Side-chain swaps in a minibinder against a soybean pentatricopeptide repeat protein

The target is a pentatricopeptide repeat-containing protein from Glycine subgenus Soja, possibly a single domain of it: MPQRNIFSYNAILSVLTKFGKLDEALNVLKSMSEPDQCSWNAMVSSFAQHDRFEEALKFFDAMHSEDFVLSEHLFGSALSACSGLTDLNMVVQIHALISKSR

The starting binder is a 90-residue minibinder: SIEGMSPEELLEKERRLIKRIKEMVKSDDDQSDILKRTAETVDKIFSKVEEVAAKNGNKDLLMMLLRMLQLIMRMMLKRYEEKAKKKKKQ

Folding the sequences together gives this model.
């Protein structure tokens, strides 16, 4: 395995994120000396896709703070995460009401 | 700063920003399409956020959502203004 190759790290990230191994993907990301645009795009998109909405938004915010390019596709992922986090909050409120009524 | 604002203040600020951008792009169909589509999407999400806020939801979550919507809209507006300036120089 070519550990010095950015394409190899990004391929590993892609596999881990697609199968929902998001904490393992975080560990791989942390081991990378210079994550690139592709690395960060994969993290934002996959975390949003796997309902880790808050973390996806934190990655998006970090990309902005570090002056990475925020493409229109990535804005879509961030907006999807905002929508999902809003819907999740509504579900949590309903769950709390049901628990109280028991 | 945004981080020092109450949820109510940030709600009003975001509402005004969305309204301003919608009015700005109303008369320019050529180069504002991406900004228009983004503003419409943000408006839909913002409406859901307002509904959550009315139900006395989690304030930390609300602040995060409002901050992110504000960031996205301001970034898109900045890109629109930069492109408009380049077109006038040509």
């Amino acid at each position: 395995m070519p550990q010095r190759n950015i394409f190899s790290y990004n391929a590993i990230l892609s596999v881990l994120t697609k199968f929902g191994k998001l904490d393992e993907a975080l560990n791989v990301l942390k081991s990378m000396s210079e994550p690139d645009q592709c690395s960060w795009n994969a993290m934002v998109s996959s975390f949003a896709q796997h309902d880790r909405f808050e973390e996806a938004l934190k990655f998006f915010d970090a990309m902005h703070s570090e002056d990475f390019v925020l493409s229109e596709h990535l804005f879509g992922s961030a907006l999807s995460a905002c929508s999902g986090l809003t819907d999740l909050n509504m579900v949590v409120q309903i769950h709390a009401l049901i628990s109280k009524s028991r | 700063s945004i981080e020092g604002m109450s949820p109510e203040e940030l709600l009003e600020k975001e509402r005004r920003l969305i309204k301003r951008i919608k009015e700005m792009v109303k008369s320019d169909d050529d180069q504002s399409d991406i900004l228009k589509r983004t503003a419409e999407t943000v408006d839909k999400i913002f409406s859901k956020v307002e509904e959550v806020a009315a139900k006395n939801g989690n304030k930390d979550l609300l602040m995060m959502l409002l901050r992110m919507l504000q960031l996205i809209m301001r970034m898109m507006l900045k890109r629109y203004e930069e492109k408009a300036k380049k077109k006038k120089k040509q």

The site is mostly helical. The target's Leu57, Phe60, Leu70, Phe75, Leu79, Cys82 and Leu85 offer nonpolar surface, with its acidic Glu54, Asp61, Glu72 and Asp87 nearby. The binder meets them with helices 2 and 3. All structures and binding effects here are computed, not measured, and may be mistaken. Each trial alters the running best, initially the starting binder.

1. Is M75D predicted to weaken or strengthen the binder's grip? Result: It weakens the predicted grip greatly and is dropped. Met75, on binder helix 3, rests against the target's Leu70 and Phe75, whereas the variant cannot be placed reliably. Burying aspartate there would probably strip water from its charge with little in return.

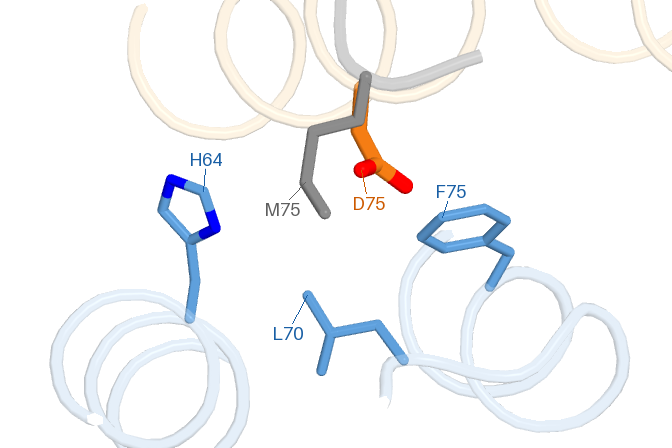
M75D overlaid on the earlier pose near target His64, Leu70 and Phe75, with the old side chain gray, the new one orange and target residues blue. Throughout, dashed lines are the polar contacts of just the one model drawn; the description keeps to bonds found in a majority of the models.

2. Would K48P with M64W strengthen the modelled grip? Result: No, the pair weakens it in the prediction. Binder Lys48 hydrogen-bonds to target Ser83 and forms a salt bridge with Asp87, while binder Met64 lies against target Glu54 and Leu57. The variant's placement is uncertain. Proline may disrupt helix 2, or tryptophan may crowd the interface.

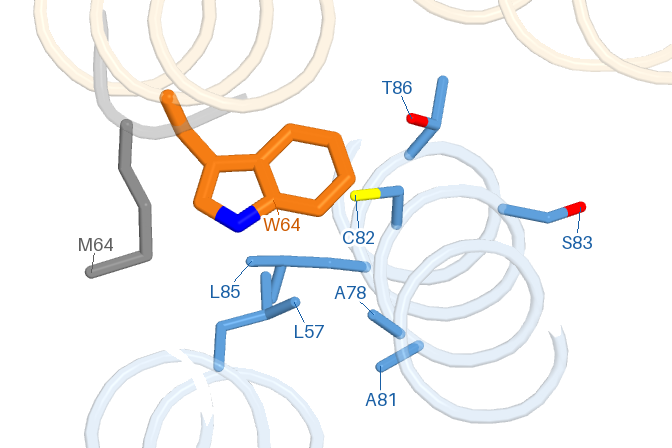
M64W overlaid on the earlier pose near target Leu57, Cys82 and Leu85.

3. Do T41K, K55M and L61K reduce the predicted hold on the target? Result: No, the computed hold becomes firmer, and all three swaps are carried forward. Binder Lys55 only grazed target Gln93, but methionine settles against Gln93 and Ile94. Binder Leu61 touched target Leu85 and Asn89; lysine keeps Leu85 and adds a salt bridge to Glu54. Binder residue 41 loses most of its contact with target Leu79. Added packing and charge pairing plausibly explain the gain, though no swap is isolated.

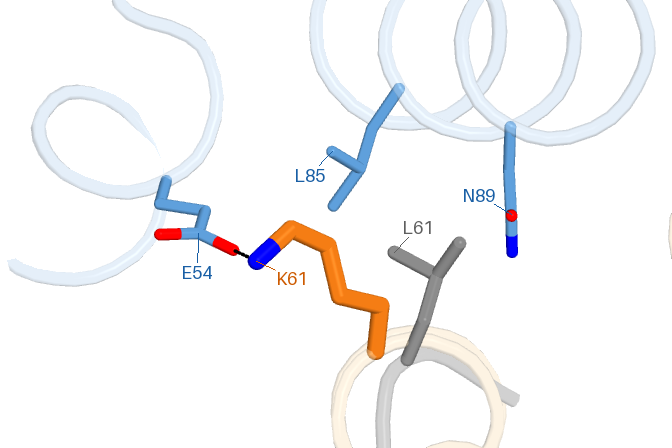
L61K beside target Glu54, Leu85 and Asn89.

4. How do M55F and M76K change predicted affinity? Result: They probably lower it sharply, and are discarded. Binder Met55 contacts target Gln93 and Ile94, and binder Met76 contacts target Phe75. The variant has no dependable pose. Lysine may bring charge into a nonpolar patch, and rigid phenylalanine may fit less readily than flexible methionine.

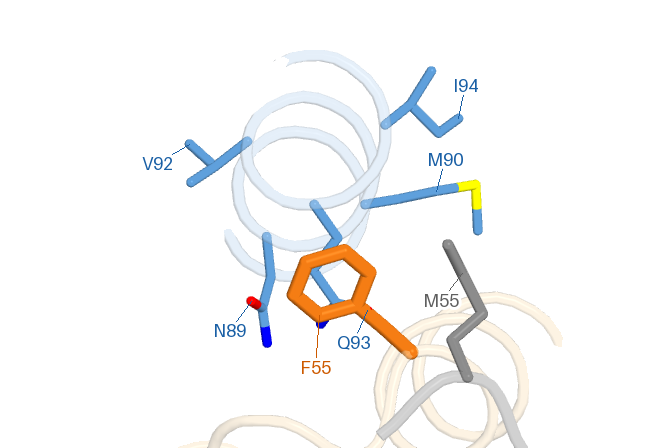
M55F overlaid on the earlier pose near target Met90, Gln93 and Ile94.

5. Does the M55L, L71F and I72N variant enhance modelled binding? Result: No, predicted binding falls steeply, with no reliable placement. Binder Ile72 nestles among target Phe60, Ala78 and Leu79, where asparagine would probably lack hydrogen-bond partners. The other swaps may also contribute, by disturbing binder Leu71 against target Phe60 and His64, or binder Met55 against target Gln93 and Ile94.

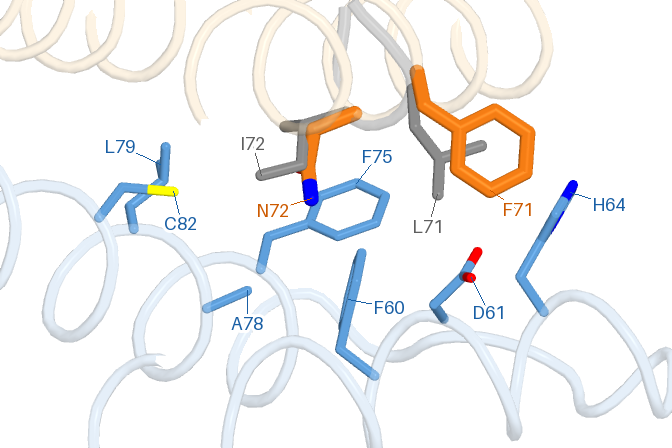
I72N and L71F overlaid on the earlier pose near target Phe60, His64, Ala78 and Leu79.

6. Is the R79F variant expected to bind more poorly than the running best? Result: Yes, it is a poorer binder in the prediction. Arg79, on binder helix 3, hydrogen-bonds to the target's Leu70 backbone and pairs with its Glu72. Phenylalanine can do neither and merely brushes Leu70. A new salt bridge from binder Arg37 to target Glu72 apparently fails to compensate.

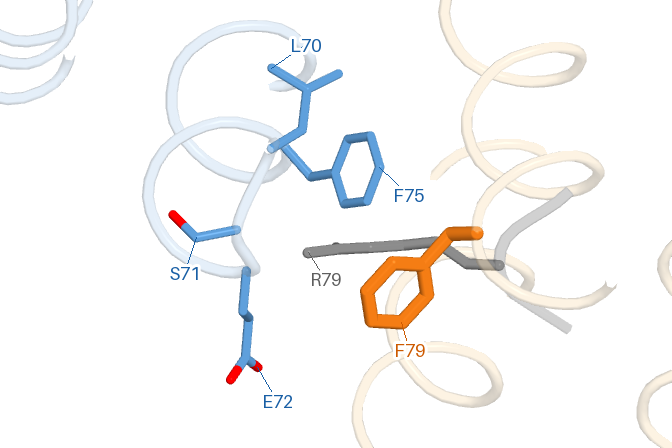
R79F beside target Leu70, Glu72 and Phe75.

7. Do M64I and L71I weaken or strengthen the computed grip? Result: They weaken it greatly in the prediction, leaving the pose unresolved. Binder Met64 reaches target Glu54, Leu57 and Lys58, and binder Leu71 meets target Phe60 and His64. Both swaps stay nonpolar, so shape is the likely issue: isoleucine branches next to the backbone, altering its reach and fit in a helix.

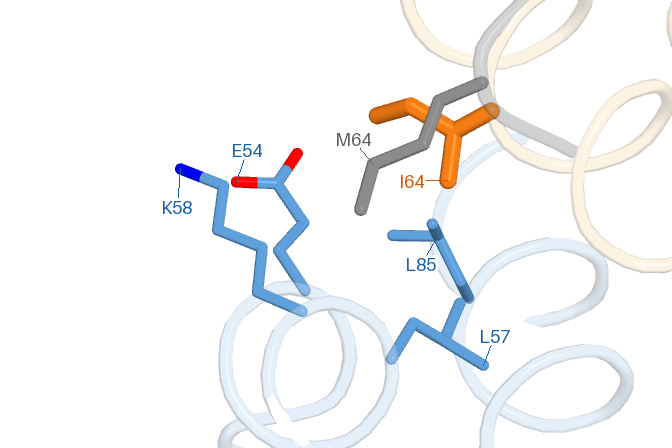
M64I overlaid on the earlier pose near target Glu54, Leu57 and Lys58.

8. Would T38N strengthen the predicted grip? Result: Yes, it strengthens modelled binding and joins the running best. Thr38, on binder helix 2, touched target Phe75. Asparagine instead hydrogen-bonds to the target's Glu72 backbone and leans on its Leu79, suggesting that a polar group helps when it has a partner. Binder Lys41 also gains a hydrogen bond to target Ser80, and binder Lys83 a salt bridge to target Glu72, while binder Leu65 leaves target Cys82.

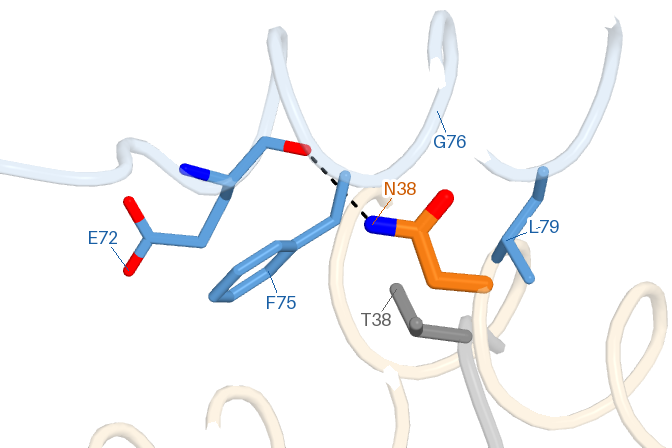
T38N beside target Glu72, Phe75 and Leu79.

9. Do L65I and M75L reduce the modelled hold? Result: No, the predicted hold becomes firmer, and both swaps are kept. Binder residue 65 still contacts target Leu85 and Thr86. Binder residue 75 keeps target Phe75 but exchanges His64 and Leu70 for Phe60. Leucine may fit these aromatic rings better, although the swaps are not tested separately. Binder Asn58 also gains a backbone hydrogen bond to target Gln93.

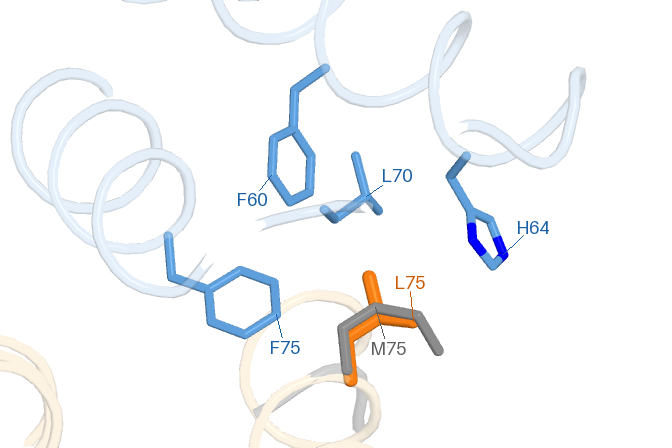
M75L beside target Phe60, His64, Leu70 and Phe75.

10. How do L62F, L71E and L75S change computed affinity? Result: They probably lower it greatly. Binder Phe62 gains closer contact with target Asn89, but binder Glu71 loses target His64, and binder Ser75 keeps target Phe75 while losing Phe60. Replacing two helix 3 leucines with polar residues likely sacrifices nonpolar burial. Hydrogen bonds to target Glu72 and Ser83 are lost elsewhere too.

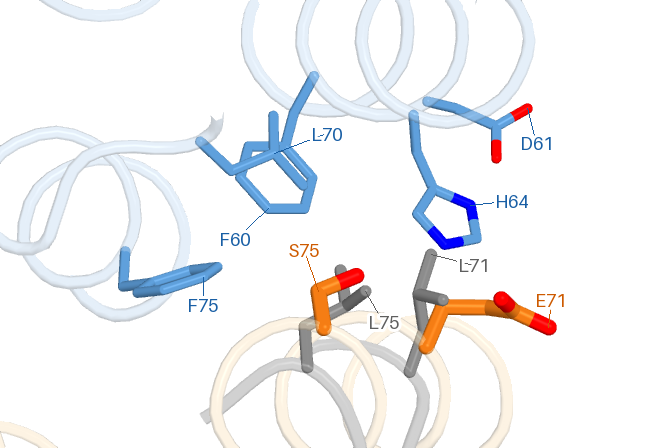
L75S and L71E beside target Phe60, His64 and Phe75.

11. Does the N58Y, I72K and L75A variant enhance predicted binding? Result: No, it greatly reduces modelled binding, and no trustworthy pose emerges. Binder Ile72 and Leu75 both cover target Phe60 and Phe75, so lysine may bury a charge while alanine leaves a gap. Tyrosine could also disturb the binder loop where Asn58 bonds to target Gln93.

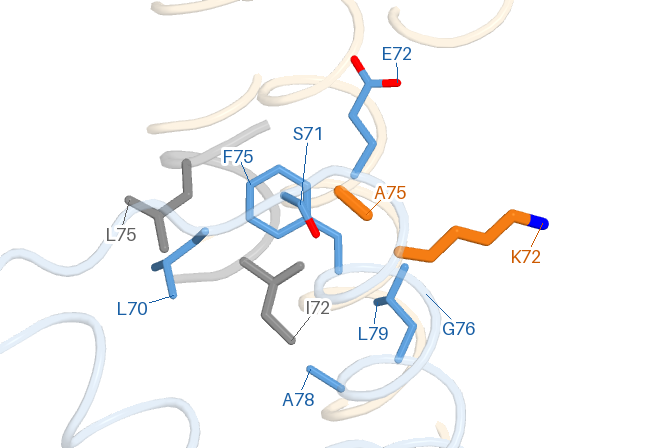
I72K and L75A overlaid on the earlier pose near target Phe75, Ala78 and Leu79.

12. Is the V49L and I72W variant predicted to be a poorer binder than the running best? Result: Yes, far poorer as modelled. Binder residue 49 skims target Thr86 either way. Binder Trp72 keeps target Phe75 and hydrogen-bonds to target Glu72, but gives up Phe60, Ala78 and Leu79. The ring seems too large for the space isoleucine fills.

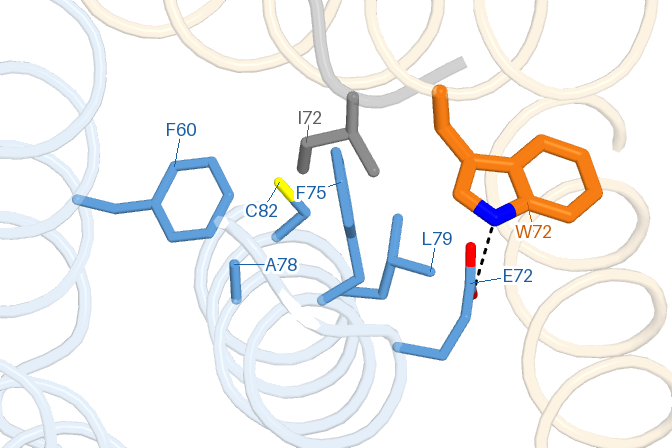
I72W beside target Phe60, Glu72, Phe75 and Leu79.

13. Do N56G and R79M weaken or strengthen the expected grip? Result: Neither, the predicted grip is essentially unchanged, and the running best stands. Binder loop residue 56 has no lasting target contact in either form. Binder Arg79 by now only grazes the target, so there may be little to lose. Methionine lies against target Ser71, Glu72 and Phe75 without evident benefit.

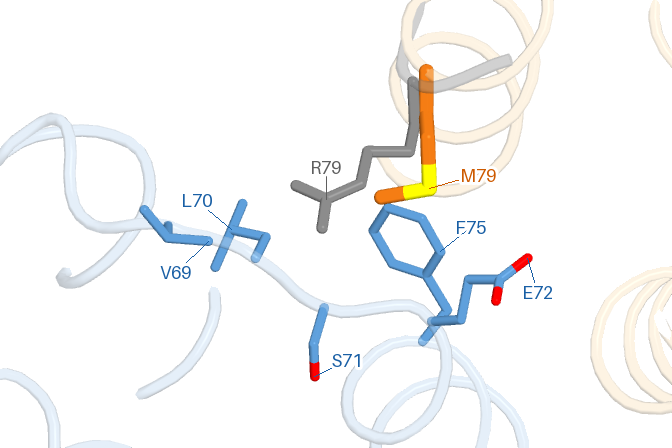
R79M beside target Ser71, Glu72 and Phe75.

14. Would V52R, L69V and L75Y strengthen the computed grip? Result: No, they weaken predicted binding. Binder Arg52 keeps target Met90 and adds hydrogen bonds to Asn89, while binder Val69 adds target Leu79 to Cys82. Binder Tyr75 bonds to target His64 but leaves Phe60, and binder Met55 and Asn58 both lose target Gln93. These losses may outweigh the new bonds, which must compete with water.

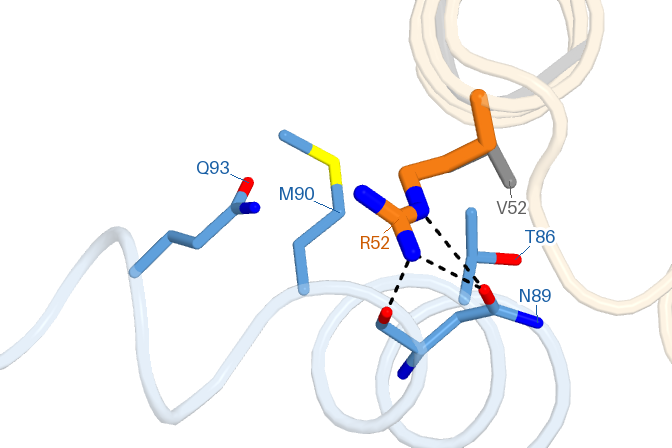
V52R beside target Asn89, Met90 and Gln93.

15. Does R20K reduce the predicted hold? Result: No, the modelled hold is about the same, and the swap is not kept. On binder helix 1, neither side chain makes steady contact with the target, and the positive charge is preserved, which probably explains the indifference.

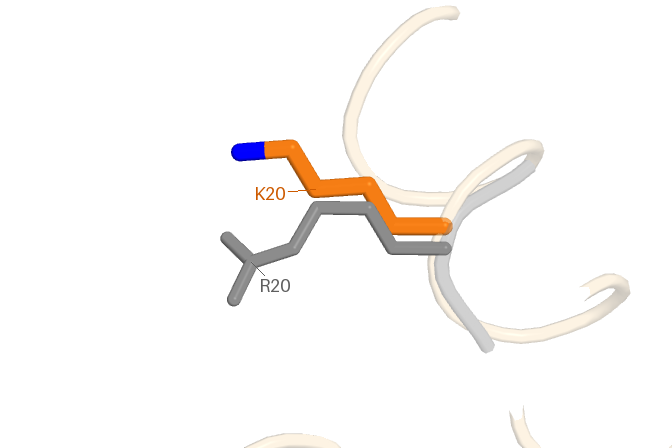
R20K, with no target residue near enough to draw.

16. How do I34N, I45E and I65Q change modelled affinity? Result: They probably lower it sharply. Binder Ile34 touches target Glu72, binder Ile45 meets target Leu79 and Ser83, and binder Ile65 meets target Leu85 and Thr86. The variant cannot be positioned with confidence. Making all three polar likely undermines packing along both helices, though each swap's share is unknown.

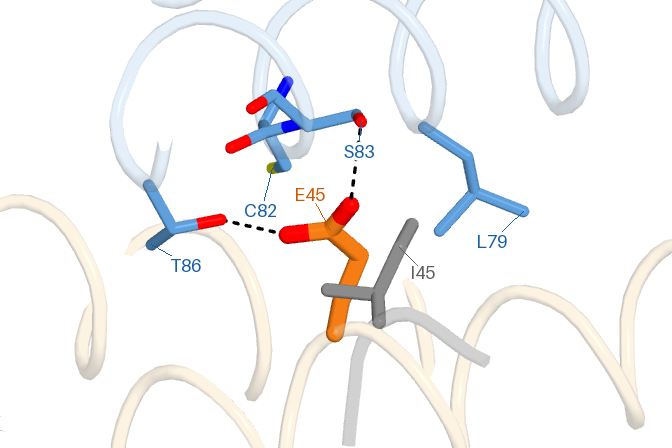
I45E overlaid on the earlier pose near target Leu79, Cys82 and Ser83.

17. Does the Q31P and R79M variant enhance computed binding? Result: No, predicted binding is essentially unaltered, and neither swap is kept. Binder loop residue 31 makes no steady target contact before or after. Binder Met79 again turns arginine's glancing contacts into packing against target Glu72 and Phe75, to no apparent advantage.

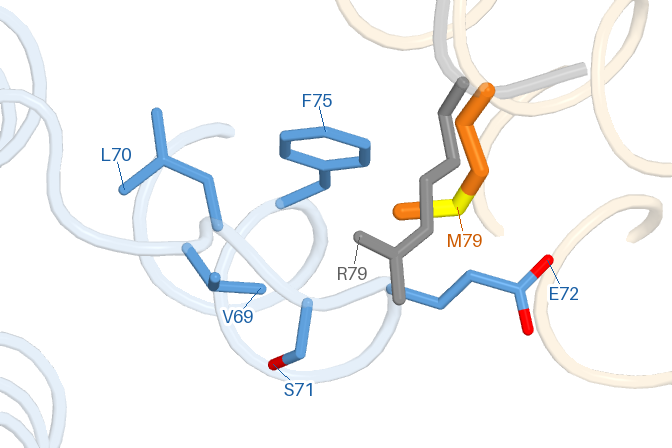
R79M beside target Leu70, Glu72 and Phe75.

18. Is the I72V variant a poorer predicted binder than the running best? Result: No, it is modelled as roughly equivalent, and isoleucine stays. Binder Val72 loses target Ala78 but retains Phe60, Phe75 and Leu79. A slightly smaller branched, nonpolar side chain appears sufficient here.

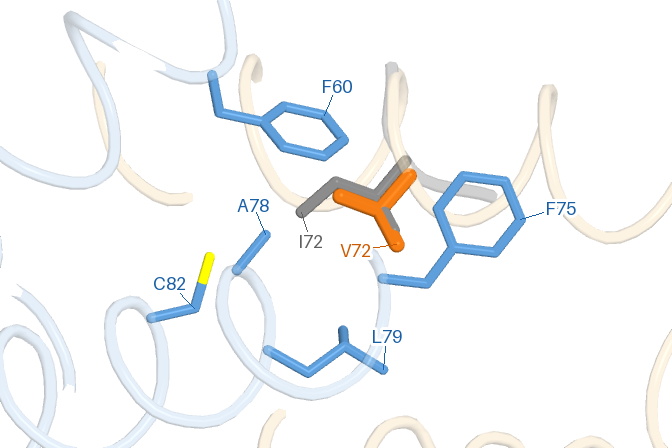
I72V beside target Phe60, Phe75, Ala78 and Leu79.

19. Would V52I strengthen the modelled grip? Result: No, predicted binding stays roughly where it was, and valine remains. Binder Ile52 extends beyond target Met90 to Thr86, Asn89 and Gln93. However, binder Lys48 loses its hydrogen bond to target Ser83, and binder Met55 loses target Ile94, so gains and losses may cancel.

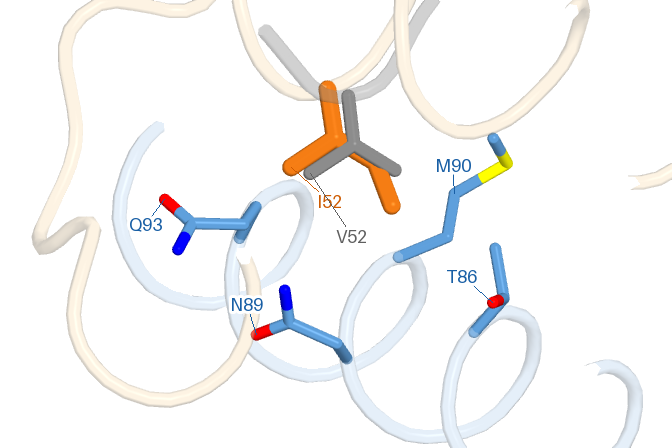
V52I beside target Thr86, Asn89, Met90 and Gln93.

The overall best design comes from trial 9, carries T38N, T41K, K55M, L61K, L65I and M75L, and is predicted to bind far better than the start: SIEGMSPEELLEKERRLIKRIKEMVKSDDDQSDILKRNAEKVDKIFSKVEEVAAMNGNKDKLMMILRMLQLIMRLMLKRYEEKAKKKKKQ

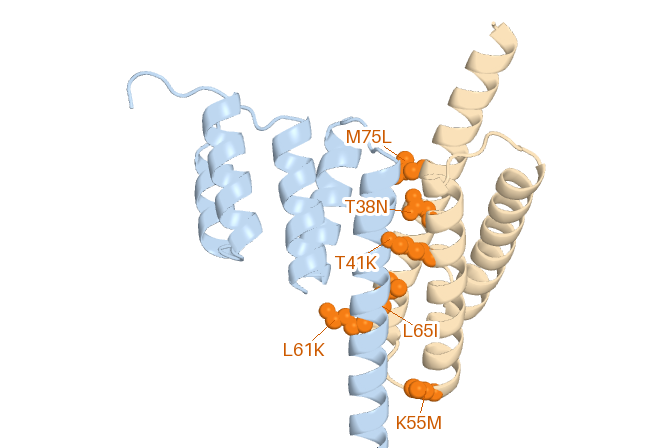
The final complex, with the target pale blue, the binder pale orange and side chains that differ from the start as orange spheres.

The predictions favor a nonpolar binder face over the target's Phe60, Phe75 and Leu79. On binder helix 3, that means isoleucine or valine at 72 and leucine at 75, supported by Met64, Ile65, Leu71 and Met76. Binder helix 2 continues this face with Val42 and Ile45, valine or isoleucine at 52, and Met55. Many of these positions change only in combination, and 42 is never varied, so their individual needs are less certain.

Around this face, the predictions favor polar binder residues with partners on the target: Asn38 with the Glu72 backbone, Lys41 with Ser80, and Lys48, Lys61 and Lys83 with Asp87, Glu54 and Glu72, respectively. They disfavor variants with charged or polar side chains at binder positions 45, 65, 71, 72, 75 or 76, bulky rings at 72 or 75, or proline at 48. Extra contacts alone do not ensure better predicted binding, especially when they displace existing ones.